The target is a type II toxin-antitoxin system RelE/ParE family toxin from Gemmataceae.

Target sequence: MAPERTIHKSEVATADLTELADHFLERAGPAVALRFLDAAEHAFEQLVAMPRIGAVLGLDELPYEDIRRWQIDGFGRLMILYREVADGVEVIRVLHAARDIPAVLRTVPA

Starting nanobody, numbered sequentially rather than by an antibody scheme: QVQLVESGGGLVQAGGSLRLSCAASGSISSYRTMGWYRQAPGKQRELVAAIARLGIILYADSVKGRFTLSRDNAKNTVYLQMNSLKPEDTAVYYCNVVDGGDYWGQGTQVTVSS

Predicted complex (target, then binder):
């Protein structure tokens, strides 16, 4: 039996999640904010269980060839940028799909 | 069946602190979100703070910077540290667990005197 896989969230990804949850609380109330948190946790469980489930992002310009994307169920405009690591997955960002992905990734430490 | 045991409420002077605890028992290893709501007389129940299983925390604006939510996953227990309490924080505080449905505690009274 393999060791338990771990989800690692960068400080930036944790800030992304907090900002999104706060936004939903302010704009749509606690029911939507809590539903977002539940959906995000479900998505992270999917990634830990199946680290290669997300599509490879496919950027040409970066050492980010192994970065994948996964959408949050019920919040299809939001996506998780992540990579597979030795003991699970590393969540890099959680952001709106309309964002400039290359620009966003240049703020993530190598 | 999930049971919620709340503790830590009481009477405190403004500016003081209290720490609430909520322990969940039953088939509890799959809890997804735990947190606290509060209800003052004549007002609607409102969210205070919630913590996801993976450690993501949501706070109501009225308590940010004063309240801190934490969780002990091994005990399925959440703690609400309430600092710099104000009379406006006076309410019944309810523990909540979301796991396929909502589970609620019986509530604990917090009273902040001026």
């Amino acid at each position: 039996m393999a060791p338990e896989r771990t989800i690692h969230k960068s400080e930036v990804a944790t800030a992304d999640l907090t900002e999104l949850a706060d936004h939903f609380l302010e704009r749509a109330g606690p029911a939507v904010a809590l539903r977002f948190l539940d959906a995000a946790e479900h998505a992270f469980e999917q990634l830990v269980a199946m680290p290669r489930i997300g599509a490879v992002l496919g950027l040409d310009e970066l050492p980010y060839e192994d970065i994948r994307r996964w959408q949050i169920d019920g919040f299809g405009r939001l996506m998780i940028l992540y990579r597979e690591v030795a003991d699970g997955v590393e969540v890099i960002r959680v952001l709106h799909a309309a964002r400039d992905i290359p620009a966003v990734l240049r703020t993530v430490p190598a | 069946q999930v049971q919620l045991v709340e503790s830590g409420g009481g009477l405190v002077q403004a500016g003081g602190s209290l720490r609430l605890s909520c322990a969940a028992s039953g088939s509890i290893s799959s809890y997804r979100t735990m947190g606290w709501y509060r209800q003052a007389p004549g007002k609607q129940r409102e969210l205070v703070a919630a913590i996801a299983r993976l450690g993501i925390i949501l706070y109501a604006d009225s308590v940010k910077g004063r309240f801190t939510l934490s969780r002990d996953n091994a005990k399925n227990t959440v703690y609400l540290q309430m600092n710099s309490l104000k009379p406006e924080d006076t309410a019944v505080y309810y523990c909540n667990v979301v796991d396929g449905g909502d589970y609620w505690g019986q509530g604990t009274q917090v009273t902040v005197s001026s």

All structures and binding outcomes here are computed predictions, not experimental measurements.

The first round is Leu58Phe in the binder's CDR2, where the leucine packs against the target's helical residues Ala21, Leu25 and Leu37. With Leu58Phe in place, predicted binding falls sharply, and the variant has no reliable docked structure. Phenylalanine is also hydrophobic, so the likely problem is shape: a broad, rigid ring may not fit where a branched leucine does.

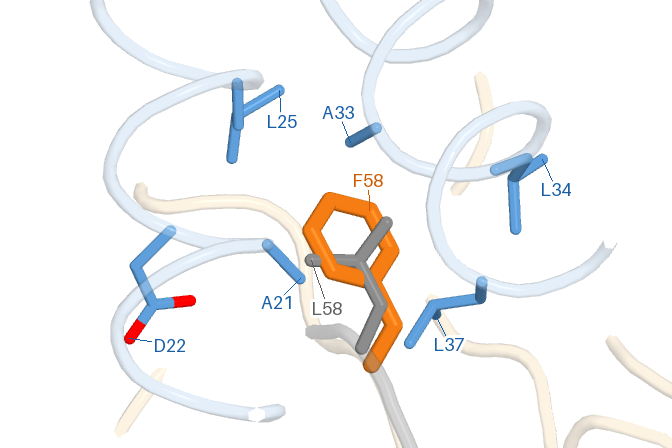
Leu58Phe near target Ala21, Leu25 and Leu37, with the old side chain in gray, the new one in orange and target residues in blue. Each close-up shows one of several predicted models, with close polar atoms joined by dashes; the text counts only contacts that most of the models share.

Next comes Leu54Ala+Leu58Glu. Binder Leu54, also in CDR2, rests on target Glu41 and Phe44, while Leu58 has the nonpolar neighbors just described. Once both substitutions are made, the modelled interaction is badly undermined. No trustworthy pose emerges. Alanine gives up packing surface and glutamate brings charge to a greasy patch, so either or both could be responsible.

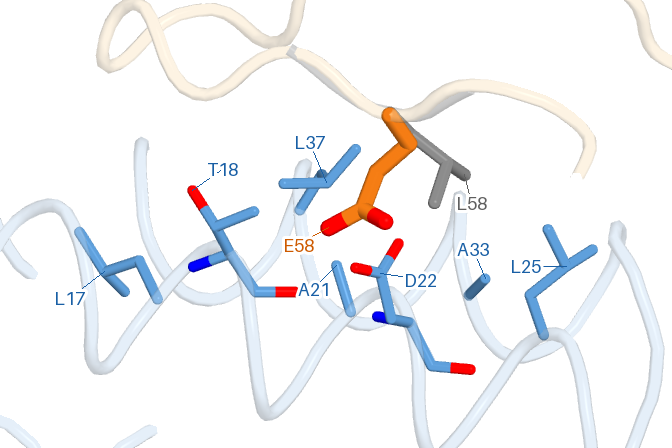
Leu58Glu, with the variant laid onto the earlier design's pose, near target Ala21, Asp22, Leu25 and Leu37.

Ala50Asp changes a CDR2 residue that only grazes target Leu34. For this variant, we'd expect binding to be far weaker than that of the best design so far, still the starting nanobody. There is no dependable complex to inspect. A carboxylate beside a leucine could lose its water without gaining a charged partner, which would make even a marginal contact a costly place for it.

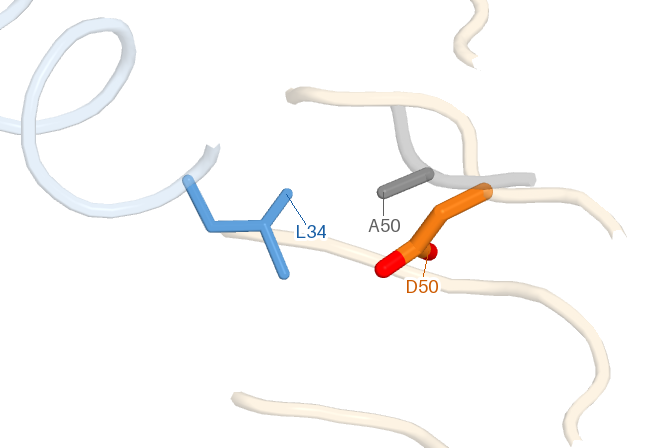
Ala50Asp beside target Leu34.

Ile56Arg replaces a CDR2 side chain that lies against target Leu17 and Leu37. Predicted affinity declines steeply from the best design so far, and the model cannot place the binder with confidence. Arginine is probably too long and polar for this spot, and its positive charge may be repelled by the target's nearby Lys9.

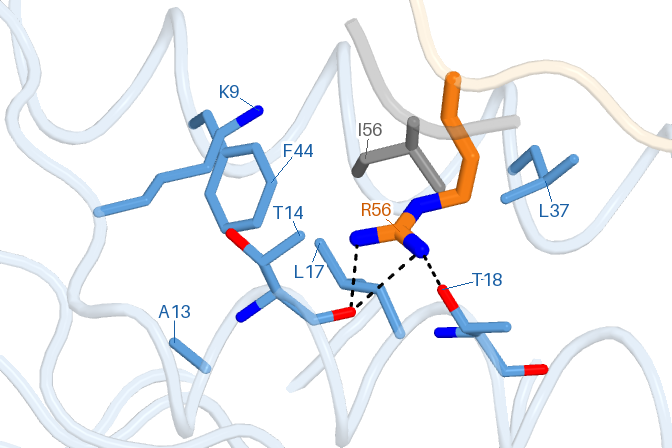
Ile56Arg near target Lys9, Leu17, Leu37 and Phe44.

Ile56Glu puts the opposite charge on the same Leu17 and Leu37 patch. This variant shows reduced binding in the prediction. Glu56 still packs on both leucines and forms a salt bridge with Lys9, on a target strand. The ion pair apparently does not repay the cost of moving a charge out of water and into nonpolar surroundings.

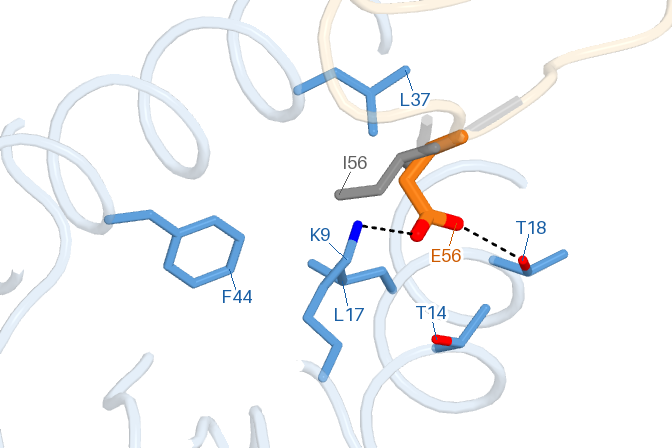
Ile56Glu near target Lys9, Leu17 and Leu37.

Tyr59Phe removes the hydroxyl from a CDR2 residue that makes only glancing contact with target Asp22 and Leu25. With it in place, computed binding stays about level, and the substitution is not kept. Phe59 is just as peripheral as the tyrosine, which suggests that the hydroxyl contributes little.

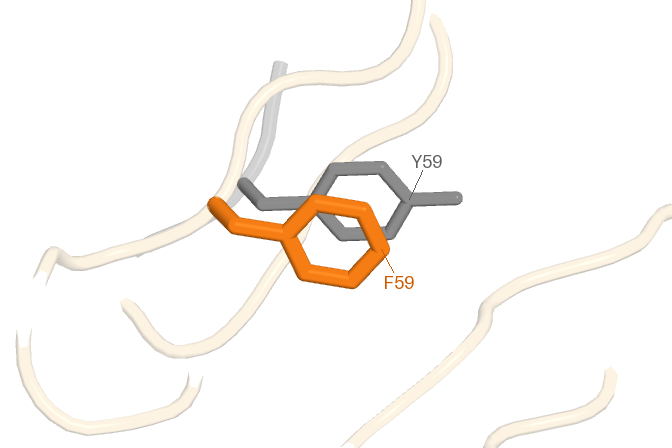
Tyr59Phe, with no target residue close enough to be drawn.

Ile56Thr returns to the isoleucine that sits on target Leu17 and Leu37. Once it is made, the predicted interaction is essentially preserved, and the starting nanobody remains the best design so far. Thr56 touches both leucines, and the binder's Tyr37 picks up a contact with target Leu34. Threonine is uncharged, branches like isoleucine and retains a methyl group, which may be enough to maintain the packing.

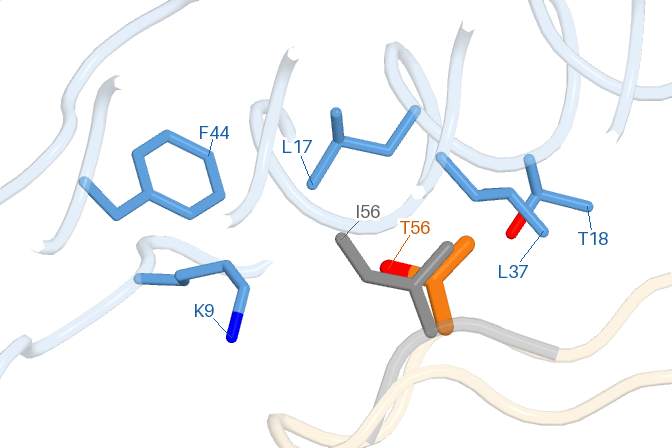
Ile56Thr near target Lys9, Leu17 and Leu37.

Ala52Met lengthens a CDR2 side chain that hardly reaches target Glu41. For this variant, we'd expect stronger binding than for the best design so far, and Met52 is carried forward. The methionine lies against Leu37, Asp38 and Glu41 along a target helix. It probably fills space that alanine leaves empty. Acidic residues have nonpolar carbons ahead of their charged tips, so they too can offer packing surface.

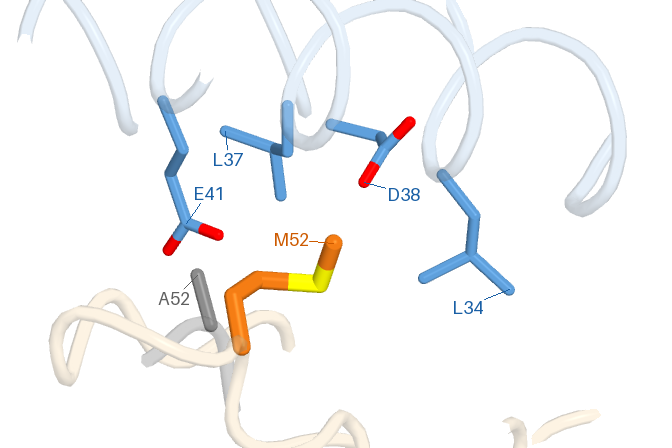
Ala52Met near target Leu37, Asp38 and Glu41.

On the Met52 design, Ile56Asn puts a neutral amide in place of the isoleucine contacting target Leu17 and Leu37. Modelled affinity drops below that of the best design so far. Asn56 hydrogen bonds to Lys9 and Glu41 but no longer packs on either leucine. That looks like a poor trade, since those polar groups can already hydrogen bond to water, while covering the leucines offers a real hydrophobic gain.

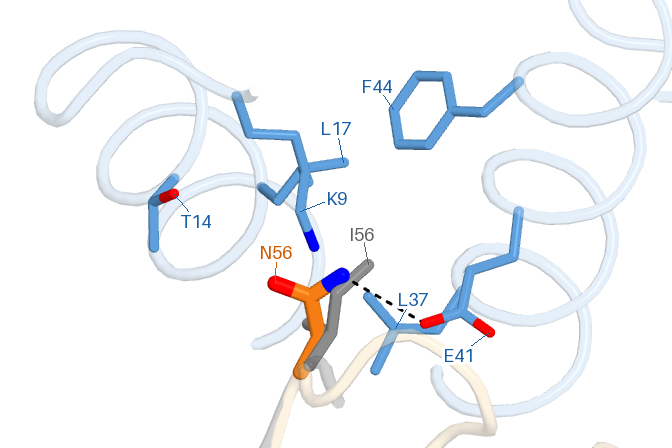
Ile56Asn near target Lys9, Leu17, Leu37 and Glu41.

Leu58Ser shrinks a side chain that now nestles against target Ala21, Leu25 and Leu34. The variant shows greatly reduced predicted binding and yields no convincing docked arrangement. A small, polar serine would presumably leave much of this hydrophobic patch uncovered.

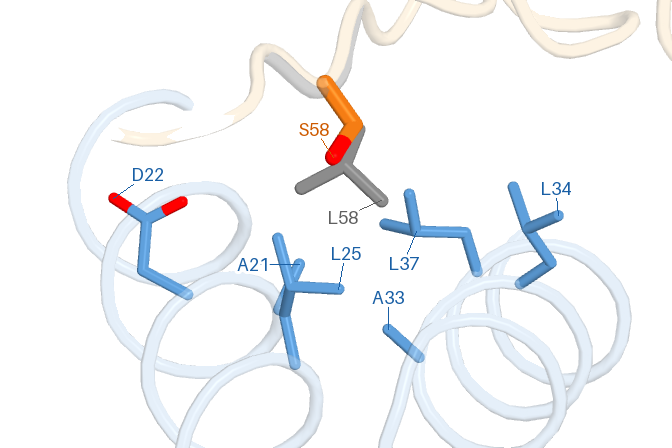
Leu58Ser, with the variant laid onto the earlier design's pose, near target Ala21, Leu25 and Leu34.

Arg53Ile alters a CDR2 residue that forms a salt bridge with target Glu45, packs on Glu41 and hydrogen bonds to Glu41 through its backbone. With Arg53Ile in place, predicted binding falls. Ile53 keeps the backbone bond but loses both the salt bridge and the packing. This acidic stretch of helix seems to suit a long, positive side chain better than a short hydrophobic one.

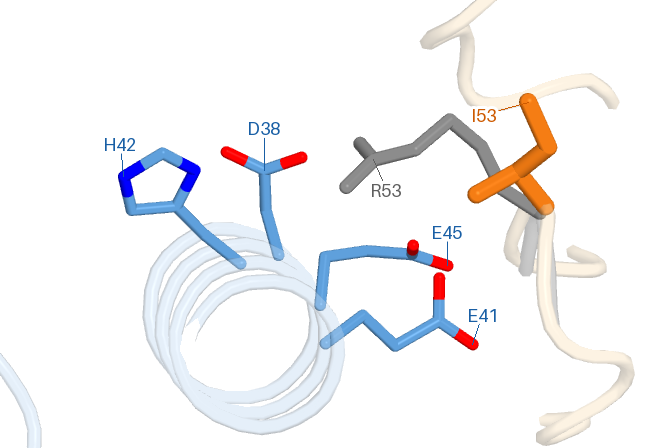
Arg53Ile near target Glu41 and Glu45.

Leu58Gln is another replacement for the leucine on target Ala21, Leu25 and Leu34. Once it is made, the computed interaction is severely weakened, with no reliable pose. Glutamine is near leucine in size but ends in a polar amide. Taken with the phenylalanine and serine results, this suggests that the site needs both nonpolar character and the right shape.

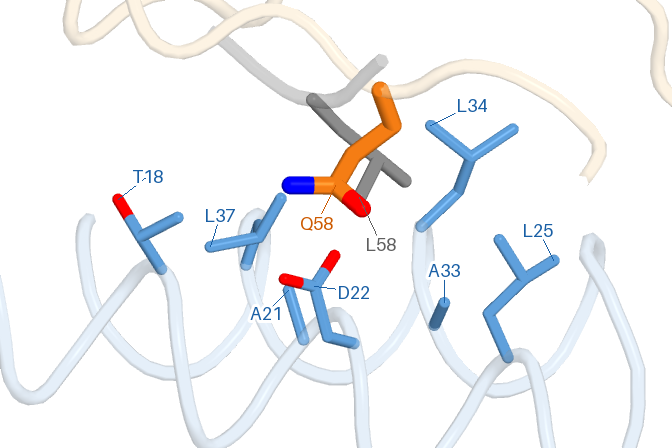
Leu58Gln near target Ala21, Leu25, Leu34 and Leu37.

The next round combines Met34Ile+Ile56Leu. The binder's Met34, in CDR1, has no consistent contact with the target, while Ile56 sits on target Leu17 and Leu37. For this pair, we'd expect binding to beat that of the best design so far, and both substitutions are kept.

Ile34 likewise makes no stable contact. Leu56 holds on to both leucines, adds packing on Glu41 and hydrogen bonds to it through the backbone. Binder Gly55 also gains a backbone bond to Glu41, and binder Leu54 trades its contact with Phe44 for one with Glu45. Leucine's different branching may let the loop settle better against the helix, but Ile34 could be helping from within the nanobody, so neither can be credited alone.

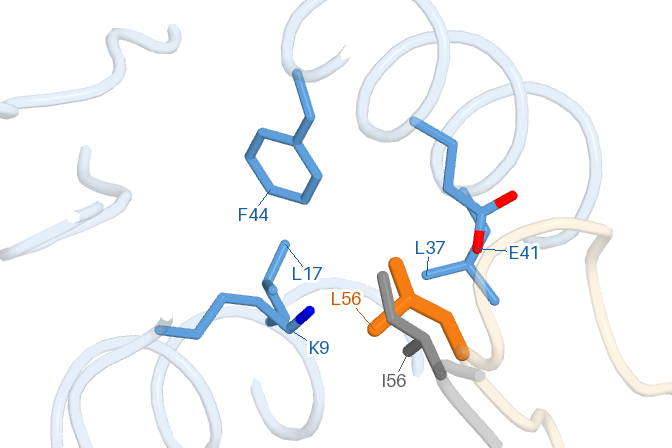
Ile56Leu near target Leu17, Leu37, Glu41 and Phe44.

Ile57Leu swaps isomers at a CDR2 position that only brushes target Leu37. Predicted affinity improves on the best design so far, so Leu57 stays. Its own contact is as marginal as before and does not explain the gain. Its neighbors do change, with Leu56 now reaching target Lys9 and Leu58 packing on target Leu37 again. The effect may therefore be indirect, through a small adjustment of the backbone.

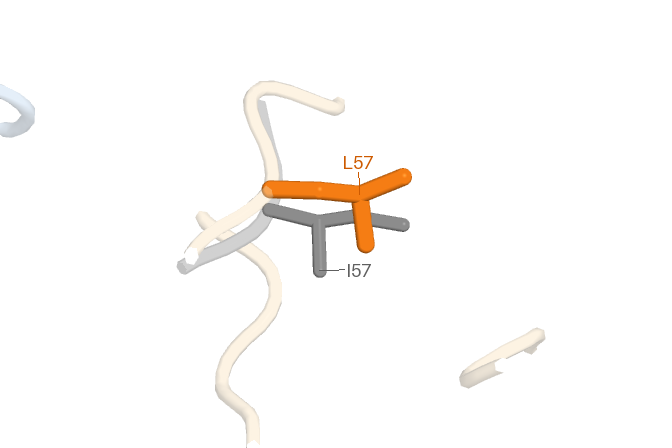
Ile57Leu, with no target residue near enough to appear.

Met52Leu replaces the methionine lying along target Leu37, Asp38 and Glu41. The variant shows roughly unchanged binding in the model, and Met52 is retained. Leu52 touches the same residues, although binder Leu58 loses its contact with Leu37. Position 52 seems to need hydrophobic bulk more than methionine's particular sulfur or flexibility.

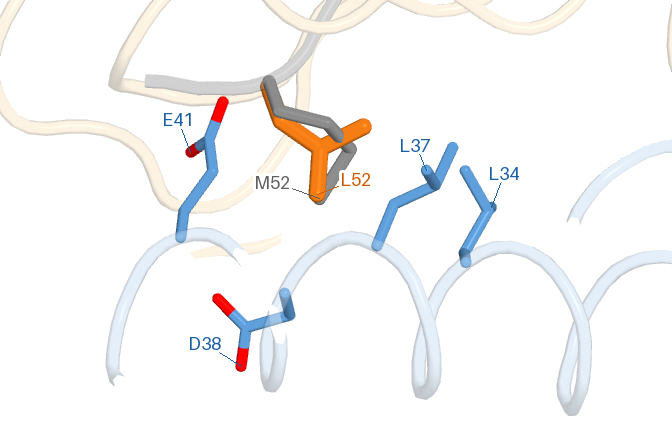
Met52Leu near target Leu37, Asp38 and Glu41.

Leu56Asp changes a residue that now packs on target Lys9, Leu17, Leu37 and Glu41, with a backbone hydrogen bond to Glu41. With it in place, predicted binding falls a long way, and no credible pose is found. Aspartate would hold a negative charge near the leucines and Glu41, with less hydrocarbon than glutamate to offer for packing. That may explain why it fares so poorly despite having Lys9 nearby.

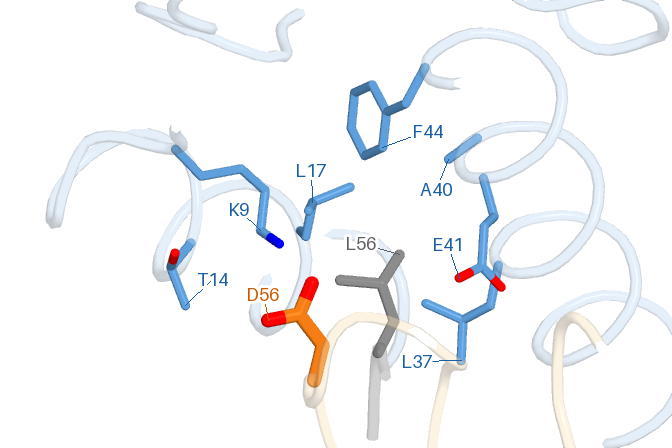
Leu56Asp near target Lys9, Leu17, Leu37 and Glu41.

Arg32Lys+Leu56Ala pairs a change in CDR1, where the arginine forms a salt bridge with target Asp38, with a shortening of the leucine that contacts Lys9, Leu17, Leu37 and Glu41. Once both are made, the modelled interaction is weakened relative to the best design so far. Lys32 keeps the salt bridge and also packs on Asp38. Ala56 retains only the backbone bond to Glu41, and binder Leu58 exchanges its Leu37 contact for one with Ala33. Lost packing at 56 is the likelier cause, though neither substitution is tested alone.

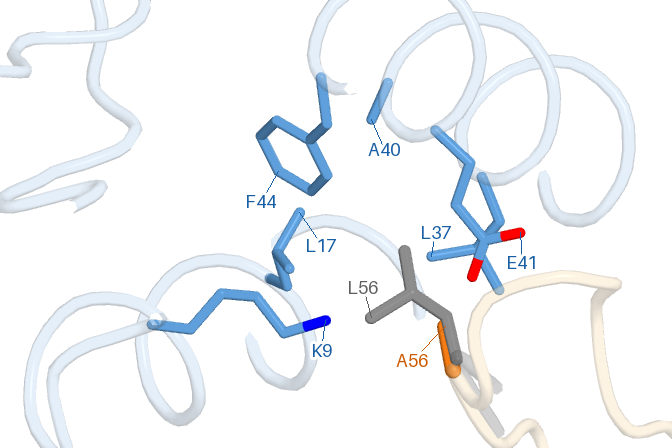
Leu56Ala near target Lys9, Leu17, Leu37 and Glu41.

The best design overall carries Met34Ile+Ala52Met+Ile56Leu+Ile57Leu. It is predicted to bind far better than the starting nanobody, and its interface is modelled with confidence.

Final sequence: QVQLVESGGGLVQAGGSLRLSCAASGSISSYRTIGWYRQAPGKQRELVAAIMRLGLLLYADSVKGRFTLSRDNAKNTVYLQMNSLKPEDTAVYYCNVVDGGDYWGQGTQVTVSS

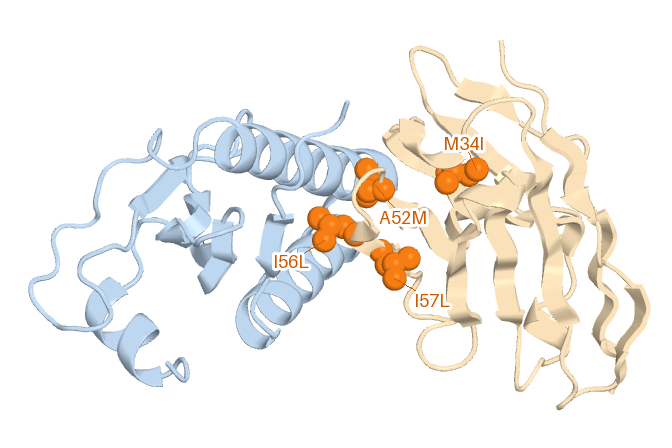
The final complex, with the target in pale blue, the binder in pale orange and the side chains that differ from the start as orange spheres.

For this target, the predictions favor a binder whose CDR2 lays aliphatic side chains across the helical surface formed by Leu17, Ala21, Leu25, Leu34 and Leu37. Binder position 58 appears the most demanding, with leucine well ahead of every alternative tried. Position 56 does best with leucine or isoleucine and tolerates threonine, while 52 wants a medium-sized hydrophobe such as methionine or leucine. Leucine is also preferred to isoleucine at 57, probably for its effect on its neighbors.

Beside that core, the models pair binder Arg53 with target Glu45, Arg32 with Asp38 and framework Lys64 with Asp22, although only Arg53 is tested on its own. The backbone of binder residues 53 to 56 hydrogen bonds to target Glu41, Leu54 packs on Glu41 and Glu45, and framework Leu47 rests on Pro30.

The predictions argue against aspartate at 50, either charge or asparagine at 56, an aromatic or polar side chain at 58, and giving up the arginine at 53. They favor keeping the target's leucines covered over trading that packing for a new polar contact.